# Reshaping a minibinder for thymidylate synthase

The target was a bacterial thymidylate synthase.

Target sequence: MYLPIPPQPDCVAGWREAVRLVDLATGHQAQNVVISVAEPTARATLADPVVAEVDAFLSGHGKKPIETVANTIFPAALYRRYGAPQFFDRFRDNVLPKVRRSGAWSGYYFERMMELPRADGQPINQIWGIVERLRNPNVRALNKFELLIFDPARDVNDSPYGGQCLSFASLKLIGKGDDRRLGMTALYRNHYYIEKLLGNLIGLGRLLEFIAKEGGVALGPLTIVSTNATVDTANWNRGDLKQLFERCDQASAHLRAAA

Starting minibinder: GFSDDQLTRLLVRAAKSPEFAVDVIFSLDIEDLESVKKLLKNGEVVGELAEVIGKDKAQELARKVAKAEVDDVEDVIADVLLDYHEENR

Folding the sequences together gives this model.
Amino acid sequence: MYLPIPPQPDCVAGWREAVRLVDLATGHQAQNVVISVAEPTARATLADPVVAEVDAFLSGHGKKPIETVANTIFPAALYRRYGAPQFFDRFRDNVLPKVRRSGAWSGYYFERMMELPRADGQPINQIWGIVERLRNPNVRALNKFELLIFDPARDVNDSPYGGQCLSFASLKLIGKGDDRRLGMTALYRNHYYIEKLLGNLIGLGRLLEFIAKEGGVALGPLTIVSTNATVDTANWNRGDLKQLFERCDQASAHLRAAA
Amino acid sequence: GFSDDQLTRLLVRAAKSPEFAVDVIFSLDIEDLESVKKLLKNGEVVGELAEVIGKDKAQELARKVAKAEVDDVEDVIADVLLDYHEENR
Repeated sequence: MYLPIPPQPDCVAGWREAVRLVDLATGHQAQNVVISVAEPTARATLADPVVAEVDAFLSGHGKKPIETVANTIFPAALYRRYGAPQFFDRFRDNVLPKVRRSGAWSGYYFERMMELPRADGQPINQIWGIVERLRNPNVRALNKFELLIFDPARDVNDSPYGGQCLSFASLKLIGKGDDRRLGMTALYRNHYYIEKLLGNLIGLGRLLEFIAKEGGVALGPLTIVSTNATVDTANWNRGDLKQLFERCDQASAHLRAAA
Repeated sequence: GFSDDQLTRLLVRAAKSPEFAVDVIFSLDIEDLESVKKLLKNGEVVGELAEVIGKDKAQELARKVAKAEVDDVEDVIADVLLDYHEENR
């Protein structure tokens, strides 16, 4: 089974249409859901009224803010403060020790991408490696821009619980010459569309924008493949979700009328 | 950017939970960290924190944040709150 979604213009539209279609499926879940977003940084801010509605809903239910969810993929505030490549050192030296002391899961995806362990060498910064290859005019292998998050040595165990849901991302240069854009496809093995998806779309869009900007290429589209996706978790009230969807749809309607 | 009321509520919630503290504090931008430095000069804000972590620890947090460069505020807050929770498990 697979659930294709027509290409969407931005992360908010991508989120809303994905939620709508998955919510209509039996059990409010679906397999192999594909979400394509043409402009992944458009509307990717708390200033957007739909993002604000989702953030308020999550906070009202004791969940992490959207900005915090996005930060697990790409620490945008840290990048704005320190720039590249220095913010990688700041993350490793200051953020990660505190995360480990707290028992929090924050920053886990970014850590996996920037500090891939090696048994007999320095850890691999997969993100910066892609940036460096994009910057090098002599590199001809433009089909090897890959980010590995799932690690068989660390993540394969007998527990059916735990572990990270973002497994892999692949980047592609799309188009030719000055019209080239950097696109990304990310694979999720399990995906919670109310609690996580919008923050994940925003975080992945920021990561893609970072790589494109530092690599000197234009920003392209973001695609997510969720091999398993759910809208309704055991603890979500259906009336609350219906009201959330209505507020989001009203916010989108007001935005269109004002434009 | 968070309002002063939002930041105060986040600080109080962070004082209650080390997992929440680290997750939220390291997502704050520089303007929010500057606002946190100013908020921790406010006796009412420090008083709210004292109800959670005690007067001595709340005053220690306020003093250390006042002395810190803005770029270090997140580390200082995280360290004080993590130390408190480890001491009071």

All structures and binding outcomes described here were predicted by computer, and none was measured in an experiment.

## 1. D72Y/A78W

With D72Y/A78W, computed binding went down sharply. Both changes lay in binder helix 6. D72 had only grazed the target's R90, and Y72 found no lasting partner. A78 had rested against target K98, while W78 also reached V95. Binder V22 and F26 both lost contact with K98, suggesting that the bulky tryptophan crowded them, although neither change was tested alone. The starting design remained the reference.

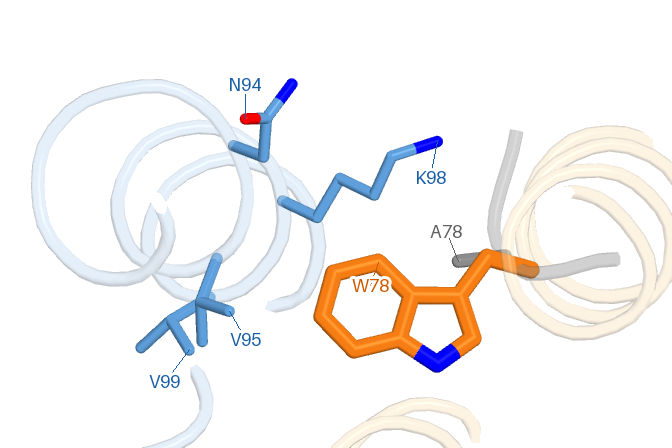
A78W, with the old side chain in gray, the new one in orange, and target N94, V95, K98 and V99 in blue. In every panel, a dashed line is a polar contact in that particular model; the description keeps to bonds found in a majority of the models.

## 2. D83A

D83A left computed binding about level and was not kept. Alanine removed a salt bridge between helix 6 and the target's R101. Binder D79 and E86 also paired with that arginine, which probably made this acid dispensable.

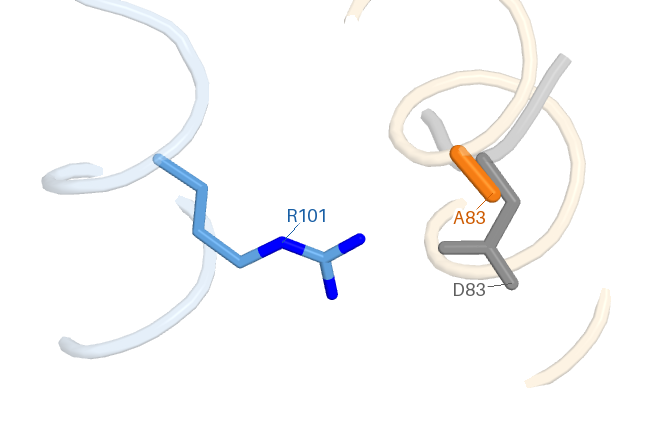
D83A beside target R101.

## 3. D79E

D79E, also in helix 6, was computed to be neutral. Aspartate had formed salt bridges with target K98 and R101, whereas the longer glutamate kept the charge but paired only with R101. The reference stayed the same.

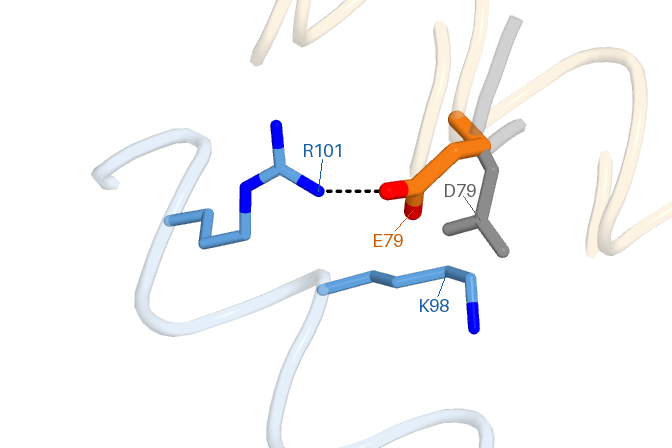
D79E with target K98 and R101.

## 4. I25L

The modelled interface improved with I25L, and this mutant became the reference. Neither side chain at this helix 2 position touched the target consistently, so direct contacts did not explain the gain. Nearby, binder V22 and D23 picked up target A104, and D23 hydrogen-bonded to the backbone of target W105, while binder S27 lost its hydrogen bond to target T68. Leucine may have subtly altered how the helix sat.

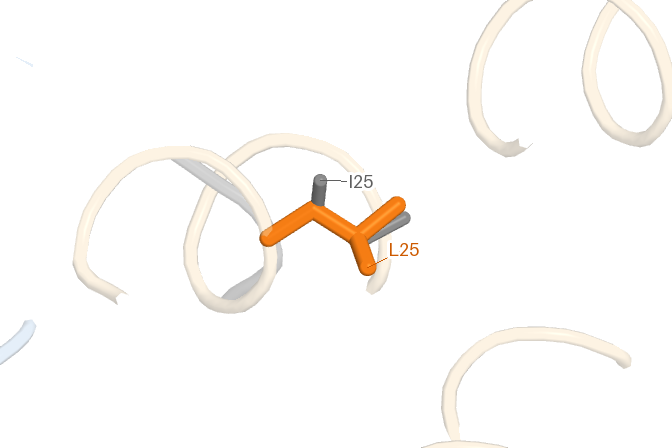
I25L, with no target residue near enough to be drawn.

## 5. E19M

E19M was expected neither to help nor to hurt, and was set aside. In helix 2, glutamate had leaned on A104 in a target loop, and methionine touched both that residue and the adjacent G103. The negative charge appeared unnecessary here.

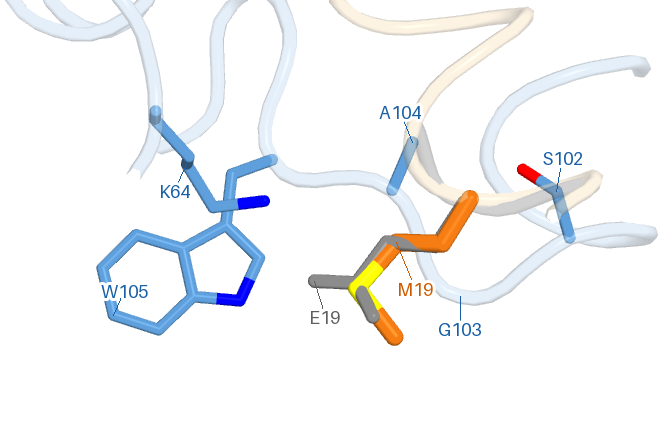
E19M near target K64, G103 and A104.

## 6. E19K/F26V

The helix 2 pair E19K/F26V was computed to be unfavorable and was dropped. K19 touched target G103 and A104, as methionine had. V26 kept phenylalanine's contact with target V95 but lost K98, and binder V22 and D23 slipped off target A104. A positive charge near target K64 could have been costly, as could the smaller side chain at 26, but this mutant could not separate the two.

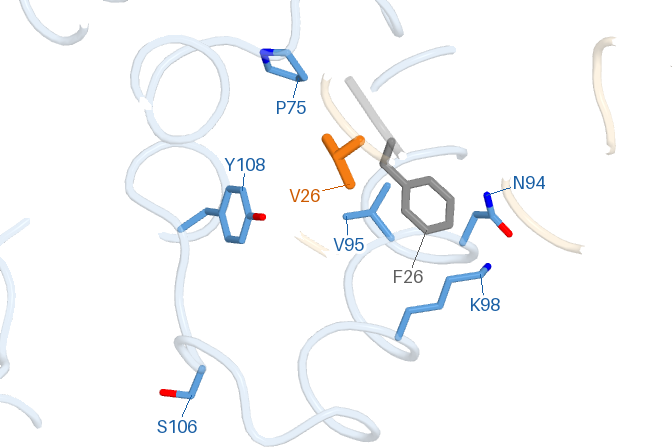
F26V among target P75, V95, K98 and Y108.

## 7. S27G/E86D

Computed binding held steady with S27G/E86D, so the reference stood. Binder S27, in a loop, had packed against target N71, while glycine merely brushed N71 and A77. In helix 6, the shorter D86 preserved the salt bridge to target R101, although binder D79 lost its own.

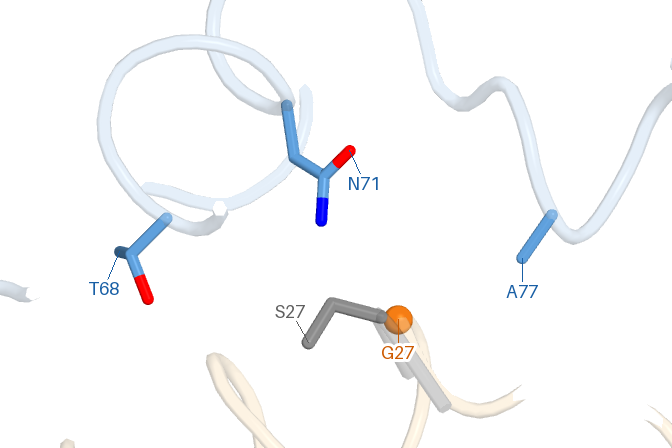
S27G with target T68, N71 and A77.

## 8. F26I/L33Y

F26I/L33Y made no clear difference to computed binding and was not carried forward. I26 retained target V95 and exchanged K98 for N71 and Y108. In binder helix 3, Y33 only skimmed target R81, just as leucine had. The aromatic ring at 26 seemed replaceable, at least in this pairing.

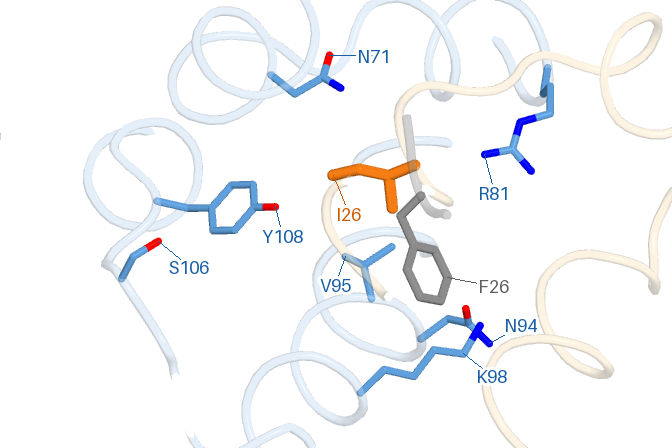
F26I among target N71, V95, K98 and Y108.

## 9. D23S

D23S was computed to be neutral and was left behind. From helix 2, aspartate had made a salt bridge with target K64, hydrogen bonds to W105 and S106, and contacts with T68 and A104. Serine engaged only K64, through a hydrogen bond and packing. New target contacts from binder P18, F20 and F26 may have offset the losses.

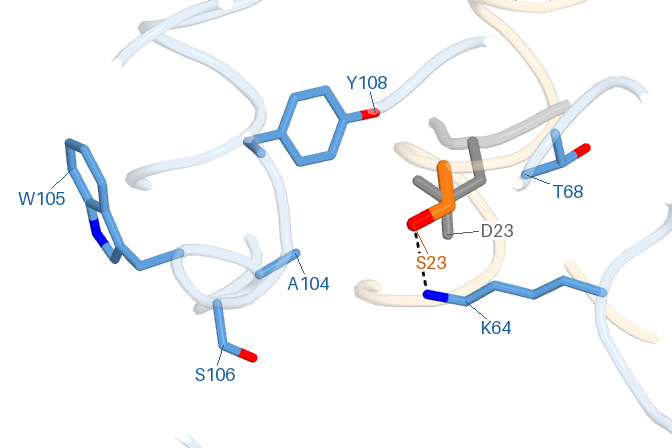
D23S with target K64, T68, A104, W105 and S106.

## 10. Q6Y/F26V

Computed binding went up with Q6Y/F26V, and both changes joined I25L in the reference. In helix 1, Q6 had lacked a stable partner. Tyrosine packed against target L46 and D55 and hydrogen-bonded to D55, a job suited to a ring tipped with a hydroxyl. V26 touched target N71 and V95, where phenylalanine had touched V95 and K98. Since F26V had also appeared in an unfavorable pair, tyrosine was the likelier source of the gain, but it was never tested alone.

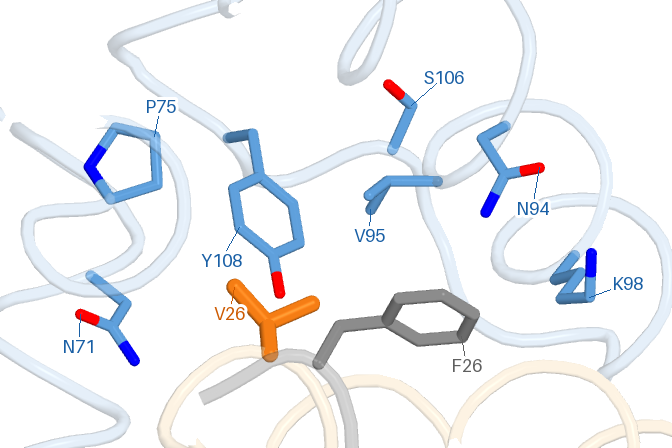
F26V with target N71, V95, K98 and Y108.

## 11. V26I

With V26I, the modelled interface was about as good as before, so valine stayed. The larger isoleucine kept target N71 and V95 and added P75 and F91, yet fuller contact with this largely hydrophobic patch brought no predicted benefit.

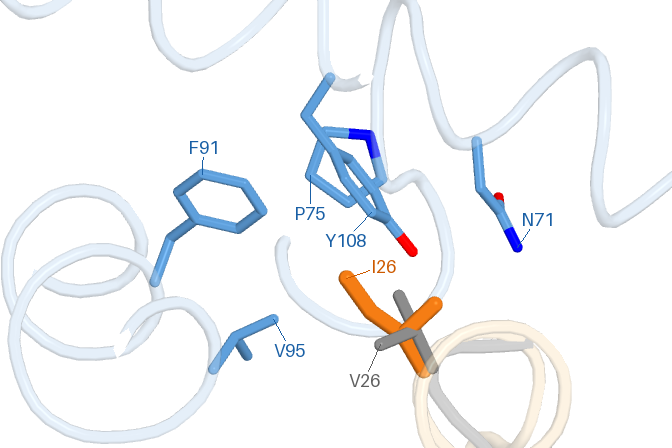
V26I among target N71, P75, F91 and V95.

## 12. E74W

E74W was expected to help and entered the reference. This helix 6 glutamate had formed a salt bridge with target R81, whereas tryptophan made no persistent target contact, so the benefit was presumably indirect. Binder E19 gained a salt bridge to target K64, and binder L25 settled against target V95 and K98. Meanwhile, binder F20 and D23 lost packing against target K64 and Y108, respectively.

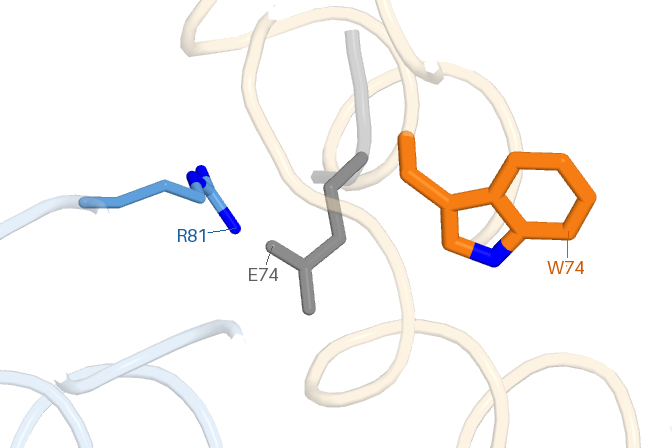
E74W beside target R81.

## 13. L25V

L25V left computed binding essentially unchanged and was not adopted. Leucine had by now been resting on target V95 and K98. The shorter valine made only glancing contact with those residues, R81 and N94, so close packing here appeared optional.

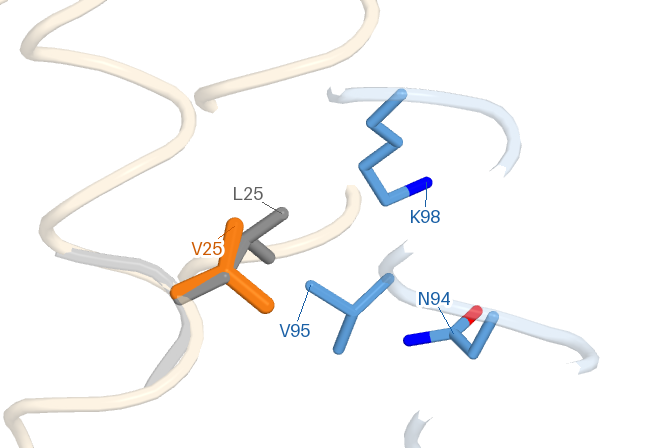
L25V near target N94, V95 and K98.

## 14. L25I

L25I, which restored the starting residue, was computed to be neutral, and leucine remained. Isoleucine held on to target K98 but lost V95, while the backbone of binder V26 gained a hydrogen bond to target N71. Leucine's earlier advantage apparently depended on the surrounding sequence.

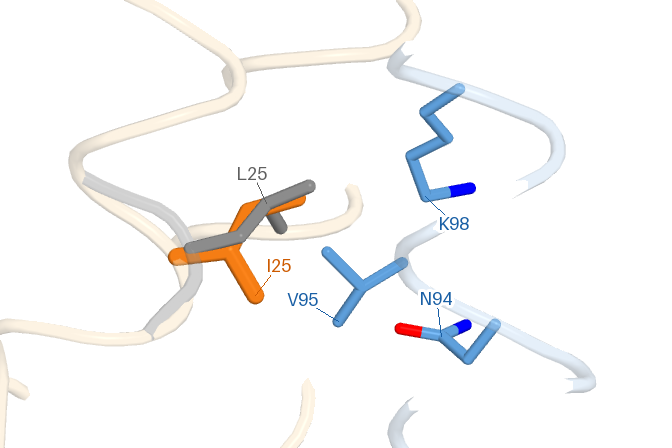
L25I near target N94, V95 and K98.

## What this target wants from a binder

The best design was mutant 12, carrying Q6Y/I25L/F26V/E74W. Its computed binding was far better than the start's, and its interface was predicted with confidence.

Final sequence: GFSDDYLTRLLVRAAKSPEFAVDVLVSLDIEDLESVKKLLKNGEVVGELAEVIGKDKAQELARKVAKAEVDDVWDVIADVLLDYHEENR

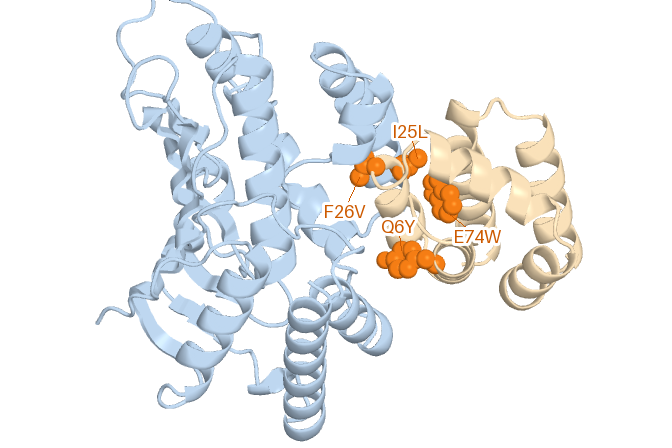
The final complex, with the target in pale blue, the binder in pale orange and the side chains changed from the start as orange spheres.

The predictions favored a hydrophobic face on helix 2, with binder V22, L25 and V26 covering target P75, F91, V95, K98 and V99. Modest aliphatic side chains sufficed at 25 and 26. They also favored a design with tyrosine at binder position 6, reaching target L46 and D55, and preferred tryptophan to glutamate at 74, for reasons the contacts left unclear.

Around that face, binder acids met the target's positive charges: E19 with K64, D29 with R80, D71 with R81, D75 with R90, and D79 with K98. Binder D79, D83 and E86 shared target R101. Several individual salt bridges proved expendable, and extra contacts did not reliably raise computed binding.

The predictions argued against D72Y/A78W above all, and also against E19K/F26V. Bulk at binder position 78 and positive charge at 19 were plausible culprits, though neither was isolated.